# Side-chain swaps in a minibinder against a BolA family regulator

The target was a BolA family transcriptional regulator from Pseudomonadota.

Target sequence: MTPDQVKTLIETGLPDAQVSVTGGEGHFEARVISEAFAGQSRIKRHQMVNATVMNEITSGTLHALSIRTFTPEEADKNAS

Starting binder sequence: SEPAEAARLIRAVAELDDGDAPTFLRIISALRDEVRALMRSSRRLIRAGIDVPRMELALRQAQFLDHALRNYYGEVREENQ

In silico complex, binder last:
């Protein structure tokens, strides 16, 4: 399983998200930016991302996923 | 069974509601205890050569859940410090 495969899974489940994934060999780190996170707790945001990869969790191909989540506003504050 | 327990725990973690922080931390701790018990049971059966492919899957699923619950615990504790 590759970082690009993980990225595609997250993008498919969160179509408006900007996603970057690093790592490999079942251990990945994802940065996910989505308007859907607005008003959601950090735990809920993580659950939303994990839901996109649930089949890979249940099949055992995804061993660990460390997630960082941002709204576009949160991501923009640090860039501008 | 270990596969059924893994499936139940995956669902329970996926449906967590993080309302009241002290209650949520207790729920996370209880789930981590269950996940660790599943890891121990799965490892024991693998060592005994019992249903090894299914027990290895249950172990991998439990390890994912342990990682996720540890991170959730840390997130909530930091919010309430």
């Amino acid at each position: 399983m590759t970082p690009d495969q993980v990225k595609t899974l997250i993008e498919t489940g969160l179509p408006d998200a900007q996603v970057s994934v690093t790592g490999g060999e079942g251990h990945f780190e994802a940065r996910v930016i989505s308007e859907a996170f607005a008003g959601q707790s950090r735990i809920k945001r993580h659950q939303m991302v994990n839901a996109t990869v649930m089949n890979e969790i249940t099949s055992g191909t995804l061993h660990a996923l460390s997630i960082r989540t941002f709204t576009p506003e949160e991501a923009d504050k640090n860039a501008s | 069974s270990e596969p059924a327990e893994a499936a139940r725990l995956i669902r329970a973690v996926a449906e967590l509601d993080d309302g009241d922080a002290p209650t949520f931390l207790r729920i996370i701790s209880a789930l981590r205890d269950e996940v660790r018990a599943l890891m121990r049971s799965s490892r024991r059966l693998i060592r005994a050569g019992i249903d090894v492919p299914r027990m290895e899957l249950a172990l991998r699923q439990a390890q994912f859940l342990d990682h996720a619950l540890r991170n959730y615990y840390g997130e909530v504790r930091e919010e309430n410090q």

Nothing here was measured, and every structure and outcome is a computed prediction.

## Helix 3 and its neighbours on the binding face

Round 1 tried E75D on the binder's third helix, and the variant was predicted to match the starting design. That design stayed as the reference, meaning the best design so far, on which each new swap was made. Glu75 had formed a salt bridge with the target's Arg42 and rested against its His46. Aspartate has the same charge on a side chain one carbon shorter, and here it still touched Arg42 but made neither the salt bridge nor the His46 contact. A hydrogen bond from the backbone of binder Val13 to target Gln47 also disappeared. The contacts did not explain why these losses cost so little.

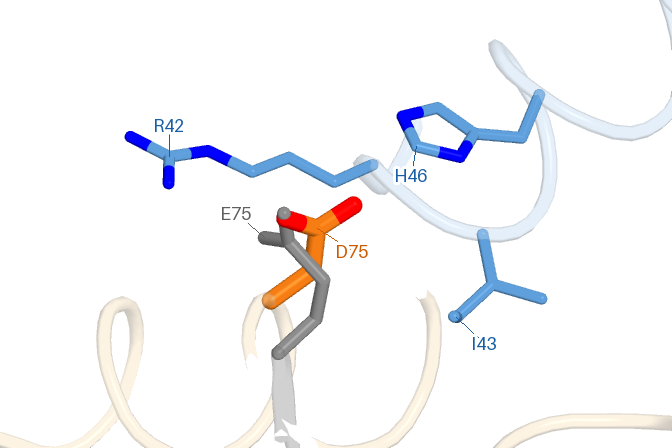
E75D beside target Arg42, Ile43 and His46, with the old side chain in gray, the new one in orange and the target's residues in blue. In every panel, a dashed line is a polar contact in that particular model; some don't hold up in repeat predictions, and the text doesn't count them.

In round 2, the predicted change in binding for F64M was a large decrease. The binder's Phe64, on helix 3, had nestled against a mostly nonpolar target patch made of Ile57, Leu62, His63, Ala64 and Leu65. The methionine variant could not be placed reliably on the target. Methionine is hydrophobic too, but it is narrow and flexible, so it probably could not stand in for a broad, rigid ring.

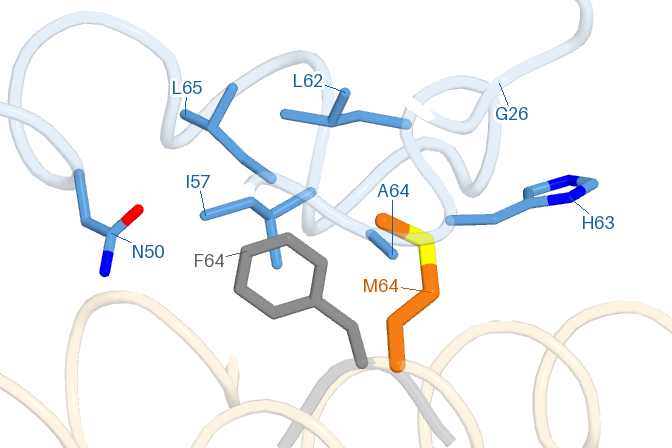
F64M laid onto the reference pose, with target Ile57, Leu62, His63, Ala64 and Leu65.

Relative to the reference, F64A in round 3 made the modelled interaction far weaker. Alanine left only a methyl group where the ring had covered the target's Ile57 patch, and no dependable binding pose emerged. Since alanine suits helices well, lost nonpolar packing was a likelier cause than damage to helix 3.

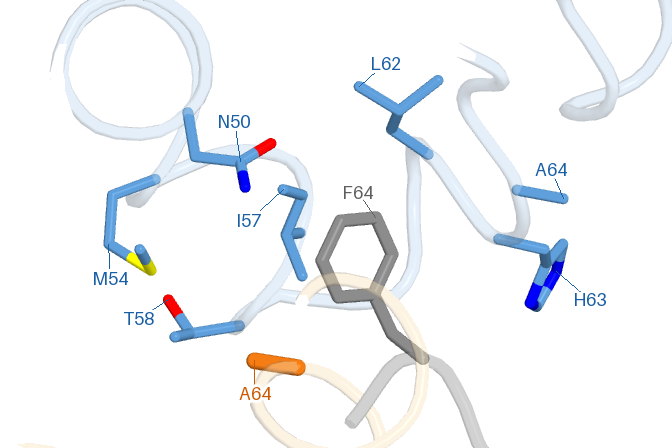
F64A with target Ile57, Leu62, His63 and Ala64 among the surrounding residues.

With Y72E in place in round 4, predicted binding was far weaker than for the reference. Tyr72, further along helix 3, had leaned on the target's Ile43 and His46 and hydrogen-bonded to its Asn50. The glutamate variant had no well-defined position on the target. The swap presumably removed useful packing while putting a charge where it would be partly cut off from water.

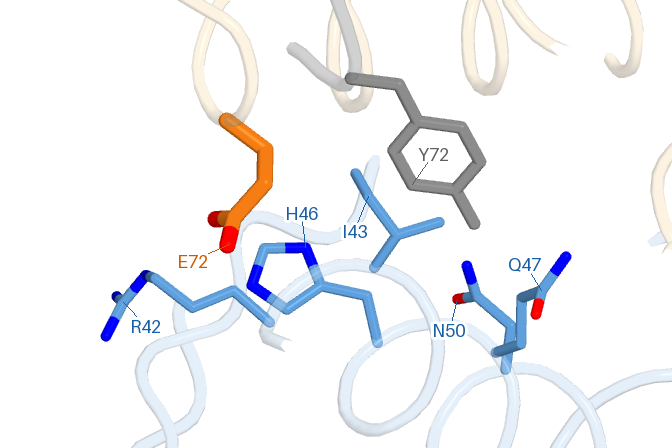
Y72E laid onto the reference pose, with target Ile43, His46 and Asn50.

## Helix 1, the following loop and the middle of helix 3

For the I10K variant in round 5, the computed strength of binding shrank sharply. Ile10, on the binder's first helix, had only grazed target Met54 and Thr58, and the lysine variant gave no trustworthy complex. Such light contacts did not account for so large a loss. Ile10 may have helped hold the binder's helices together, or a charge may have been unwelcome beside the target's methionine.

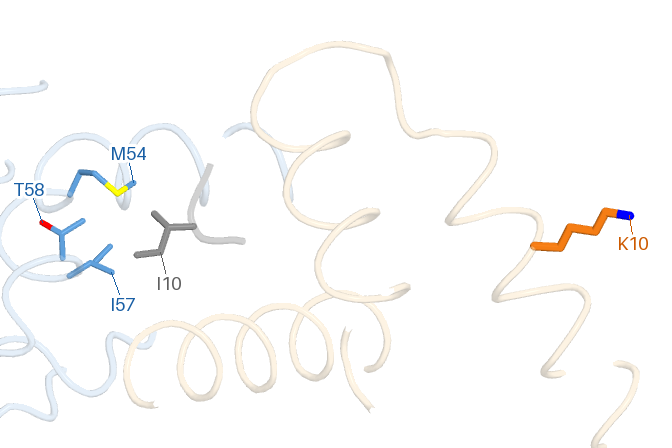
I10K laid onto the reference pose, near target Met54, Ile57 and Thr58.

Round 6's swap, F64W, was predicted to be neutral for binding, and Phe64 stayed. Tryptophan kept the contact with target Ile57 and reached Asn50, but gave up the target stretch from Leu62 to Leu65. The binder's His67 also lost touch with target Ala64. Set beside methionine and alanine, this suggested that a large aromatic face mattered more at this position than the exact residues it covered.

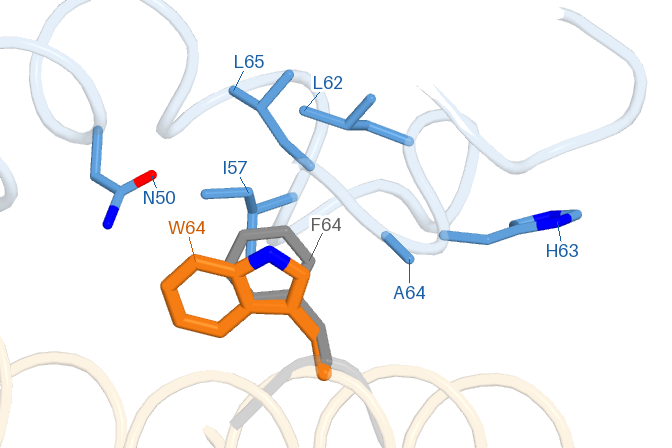
F64W with target Asn50, Ile57 and the stretch from Leu62 to Leu65.

With A14Y in place in round 7, the binder performed about as well as the reference in the predictions, and the swap was not kept. Ala14, on helix 1, had been in marginal contact with target Gln47 and Met54. Tyr14 lay against the target's Ala51 and Met54, and its backbone hydrogen-bonded to Gln47. Covering more of the target here brought no evident advantage.

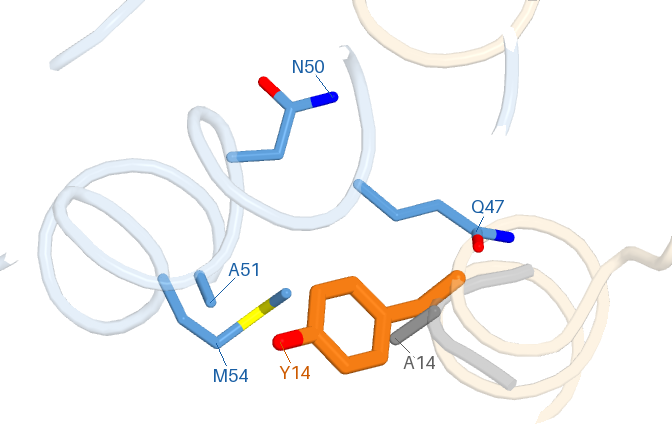
A14Y beside target Gln47, Asn50, Ala51 and Met54.

For L16N in round 8, the computed effect on binding was a steep drop. Leu16, in the loop after helix 1, had hydrogen-bonded through its backbone to target Gln47, whereas the asparagine variant's placement was uncertain. Asparagine has the same backbone atoms, so the effect was probably indirect. The leucine side chain may have held the loop in the shape that presented those atoms to the target.

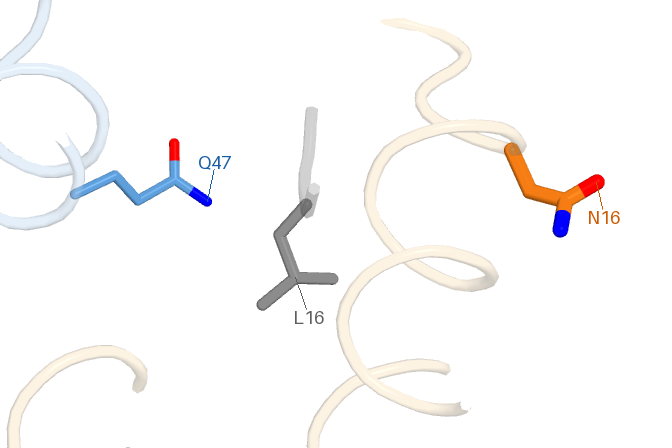
L16N laid onto the reference pose, next to target Gln47.

## Along helix 3, from target Thr58 to Arg42

Compared with the reference, Q61S in round 9 made the predicted interaction weaker. The binder's Gln61, on helix 3, had formed a hydrogen bond to the backbone of target Thr58. No reliable pose was found with serine, which can also form hydrogen bonds but was probably too short to span the same gap.

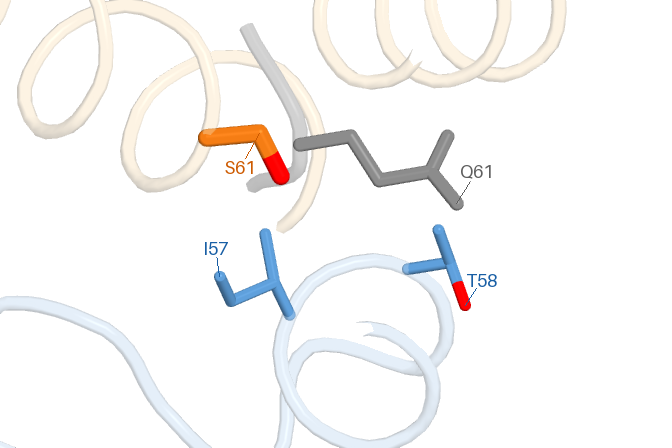
Q61S opposite target Ile57 and Thr58.

With E75H in round 10, modelled binding was weaker than for the reference. Glu75's salt bridge to target Arg42 and its contact with His46 gave way to a complex too uncertain to interpret. Aspartate had been tolerated here and the mostly uncharged histidine was not, which pointed to a preference for negative charge near the arginine.

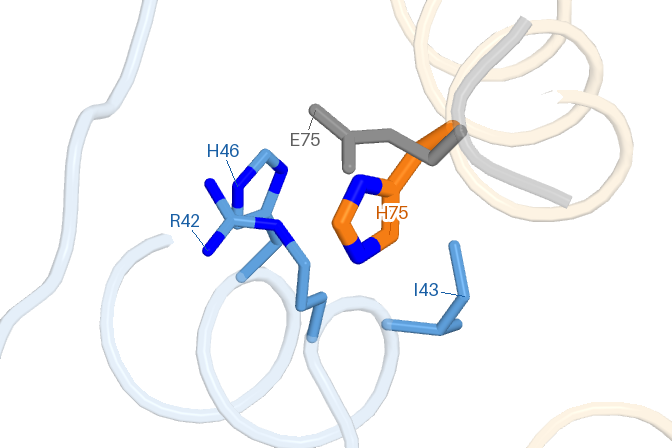
E75H laid onto the reference pose, with target Arg42, Ile43 and His46.

For the Q61W variant in round 11, the expected strength of binding fell a long way. Where glutamine had reached the backbone of target Thr58, tryptophan yielded no convincing arrangement. The bulky indole may have crowded that spot without reproducing the hydrogen bond. Both a smaller and a larger residue had now fared worse than Gln61.

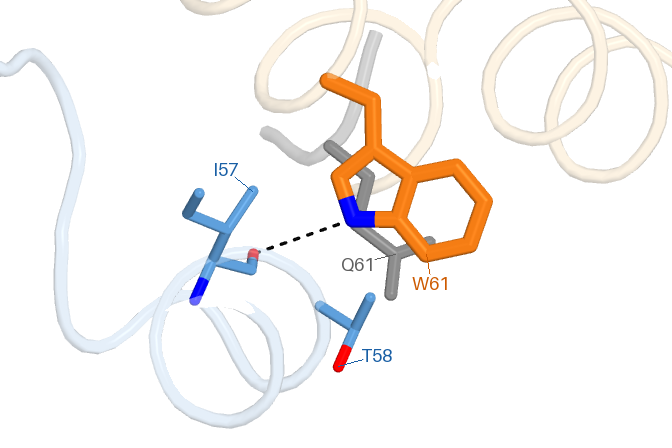
Q61W opposite target Ile57 and Thr58.

In round 12, Y72L was predicted to be favorable for binding, and the variant became the new reference. Leu72 kept tyrosine's packing against target Ile43 and His46 but lost the hydrogen bond to Asn50. Elsewhere, binder Asn71 gained a hydrogen bond to the backbone of target Ile67, while binder Asp18 stopped touching Ile43. Together with the glutamate result, this implied that position 72 mainly needed nonpolar packing and could do without the hydroxyl. The smaller leucine may also have let helix 3 settle better against the target's strand.

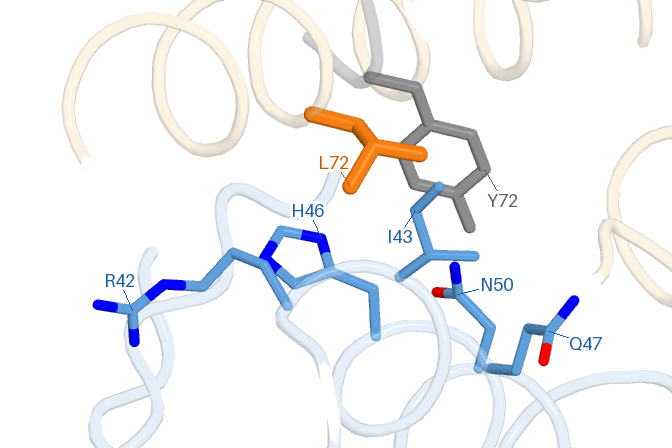
Y72L with target Arg42, Ile43, His46, Gln47 and Asn50.

## Helix 2 and the polar positions of helix 3

Carrying P22E in round 13, the binder was computed to be level with the new reference, so Pro22 stayed. Neither proline nor glutamate at this helix 2 position made lasting contact with the target, consistent with a site outside the binding face.

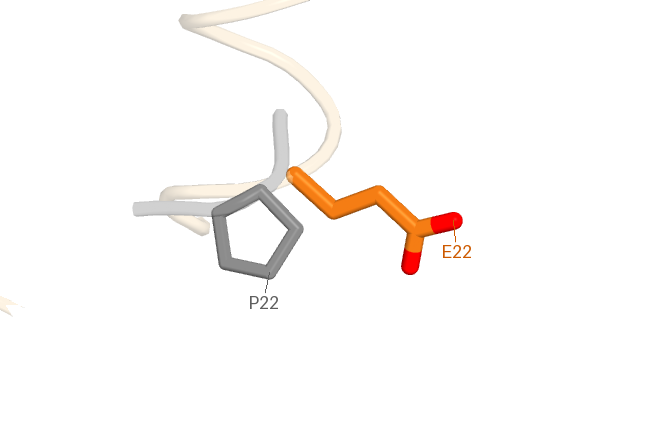
P22E on the binder, with no target residue close enough to be drawn.

The predicted change for Q61H in round 14 was a decrease in binding. In the reference, Gln61 both touched target Thr58 and hydrogen-bonded to its backbone. His61 contacted Ile57 and Thr58 and still hydrogen-bonded to the threonine, though no longer to its backbone. Binder Phe64 picked up target Asn50, and binder Leu72 picked up Arg42. However, the backbones of binder Ala14 and Leu16 lost their bonds to target Gln47, and binder Glu79 came away from Arg42. Accommodating the ring seemed to shift the whole binder at the expense of distant contacts.

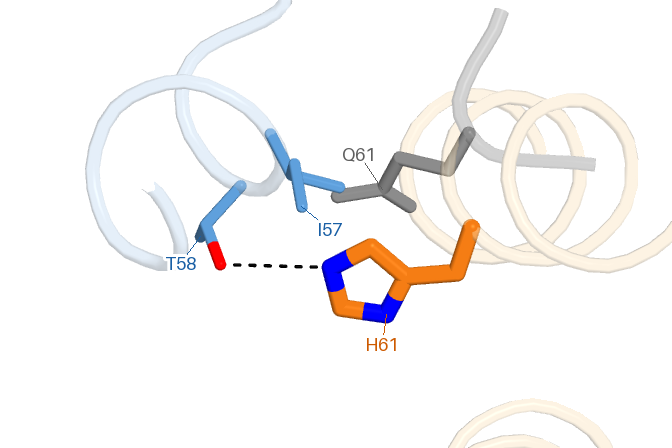
Q61H beside target Ile57 and Thr58.

Round 15 repeated E75D, now alongside Leu72, and it made the modelled interaction far stronger than the reference's. The Y72L/E75D design was carried forward. Like glutamate, Asp75 touched target Arg42 and formed a salt bridge with it, but it replaced simple packing against target His46 with a hydrogen bond.

In round 1, with Tyr72 about a helical turn away, the same swap had lost the salt bridge and gained nothing. A plausible reading was that leucine allowed an approach from which the shorter acid could reach both partners. A swap that looks neutral in one background can behave quite differently once a neighbour has changed.

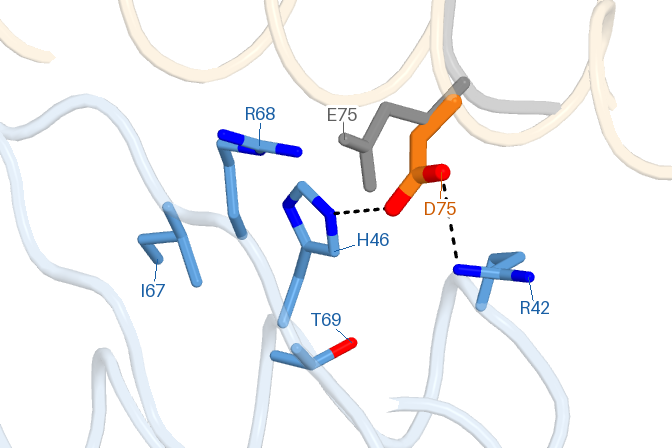
E75D with target Arg42, His46, Ile67, Arg68 and Thr69.

## Around target Ile43 and Gln47

With D17P in place in round 16, predicted binding was about the same as for the reference, and Asp17 was retained. Both residues only brushed target Ile43 from the binder's loop. Unlike its neighbour Leu16, this position seemed to depend little on its side chain, accepting both the loss of a charge and a stiffer backbone.

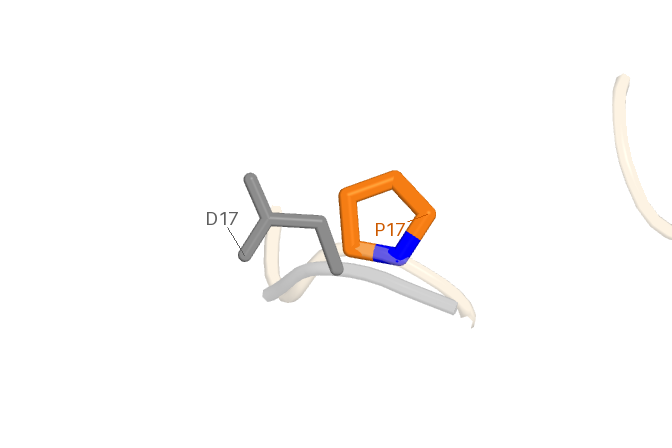
D17P on the binder, with no target residue near enough to be shown.

For the A14T variant in round 17, the computed strength of binding held steady, and the reference was unchanged. Ala14's backbone hydrogen bond to target Gln47 was replaced by contact between Thr14 and target Met54. Binder Ile10 also gained contact with target Ile57, and binder Val76 with target Ile43. The added packing may have offset the lost bond. As with tyrosine, a larger residue here offered no net benefit.

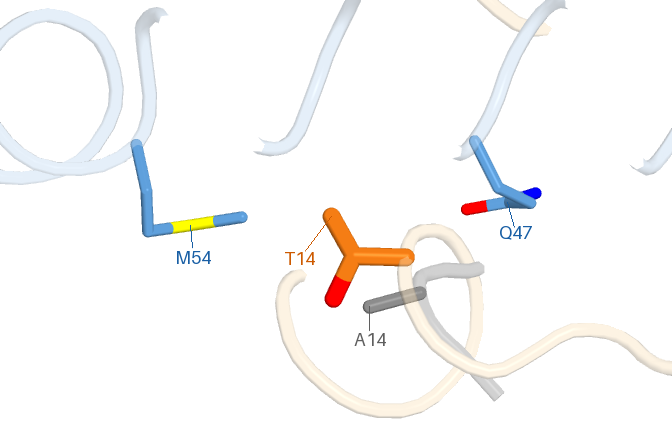
A14T beside target Gln47 and Met54.

L72S, in round 18, was predicted to be strongly unfavorable for binding. Leu72 had sat against target Ile43 and His46, and the serine variant could not be positioned with any confidence. Small, polar serine probably left that surface uncovered. This fitted the other residues seen at position 72, where leucine did best, tyrosine was workable and glutamate did poorly.

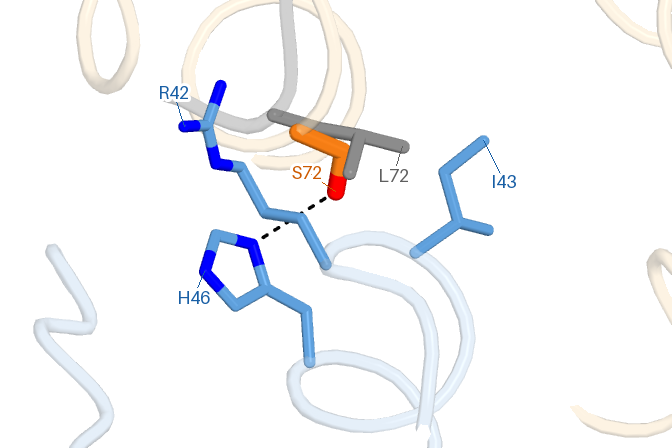
L72S with target Arg42, Ile43 and His46.

With F24E in place in round 19, the binder was predicted to outperform the reference by a wide margin, and the swap was kept. Phe24, on helix 2, had touched target Ile43, and Glu24 did the same, so the contacts did not explain the gain. Glutamate can pack through its methylene groups while leaving its charge in water. That charge may have complemented the target's Arg42 and Lys44, although no salt bridge from Glu24 appeared.

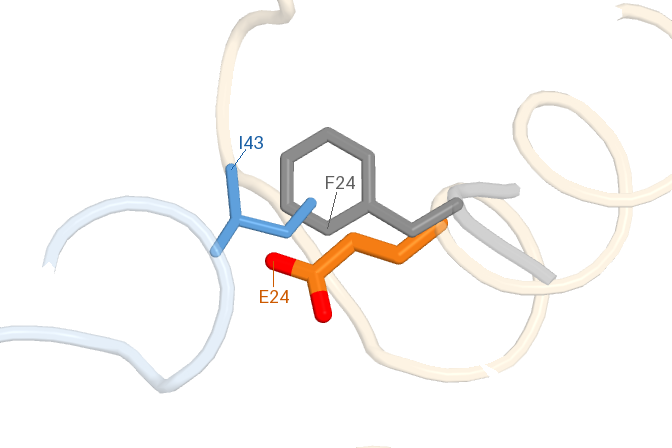
F24E next to target Ile43.

## The interface as a whole

The best design in the series was F24E/Y72L/E75D. It was predicted to bind far better than the starting design, and its interface was modelled with confidence.

Final binder sequence: SEPAEAARLIRAVAELDDGDAPTELRIISALRDEVRALMRSSRRLIRAGIDVPRMELALRQAQFLDHALRNLYGDVREENQ

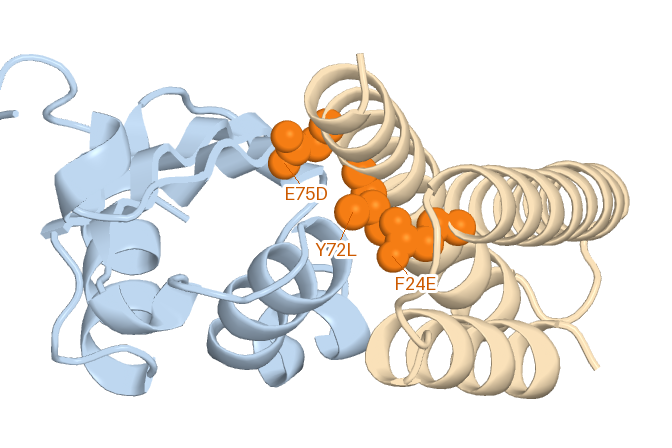
The final complex, with the target in pale blue, the binder in pale orange and the side chains that differ from the start as orange spheres.

The predictions favored a binder anchored through helix 3. Position 64 called for an aromatic ring against the target's Ile57 patch, with phenylalanine and tryptophan about equal. Position 72 did best with a medium-sized nonpolar side chain, leucine, against target Ile43 and His46. Polar contacts flanked these anchors: glutamine at 61 reached the backbone of target Thr58, and an acid at 75 faced target Arg42. Aspartate was the better acid only once Leu72 was present, when it also hydrogen-bonded to target His46.

Away from helix 3, the predictions favored keeping the binder's hydrophobic Ile10 and Leu16, along with the backbone hydrogen bonds to target Gln47 from the end of helix 1 and the following loop. They also preferred glutamate to phenylalanine at 24. Binder positions 14, 17 and 22 tolerated the swaps tried without gaining from them. The predicted choices to avoid were small or flexible replacements for the ring at 64, serine or glutamate at 72, short or ring-bearing residues at 61, histidine in place of the acid at 75, and charged or polar residues at 10 and 16.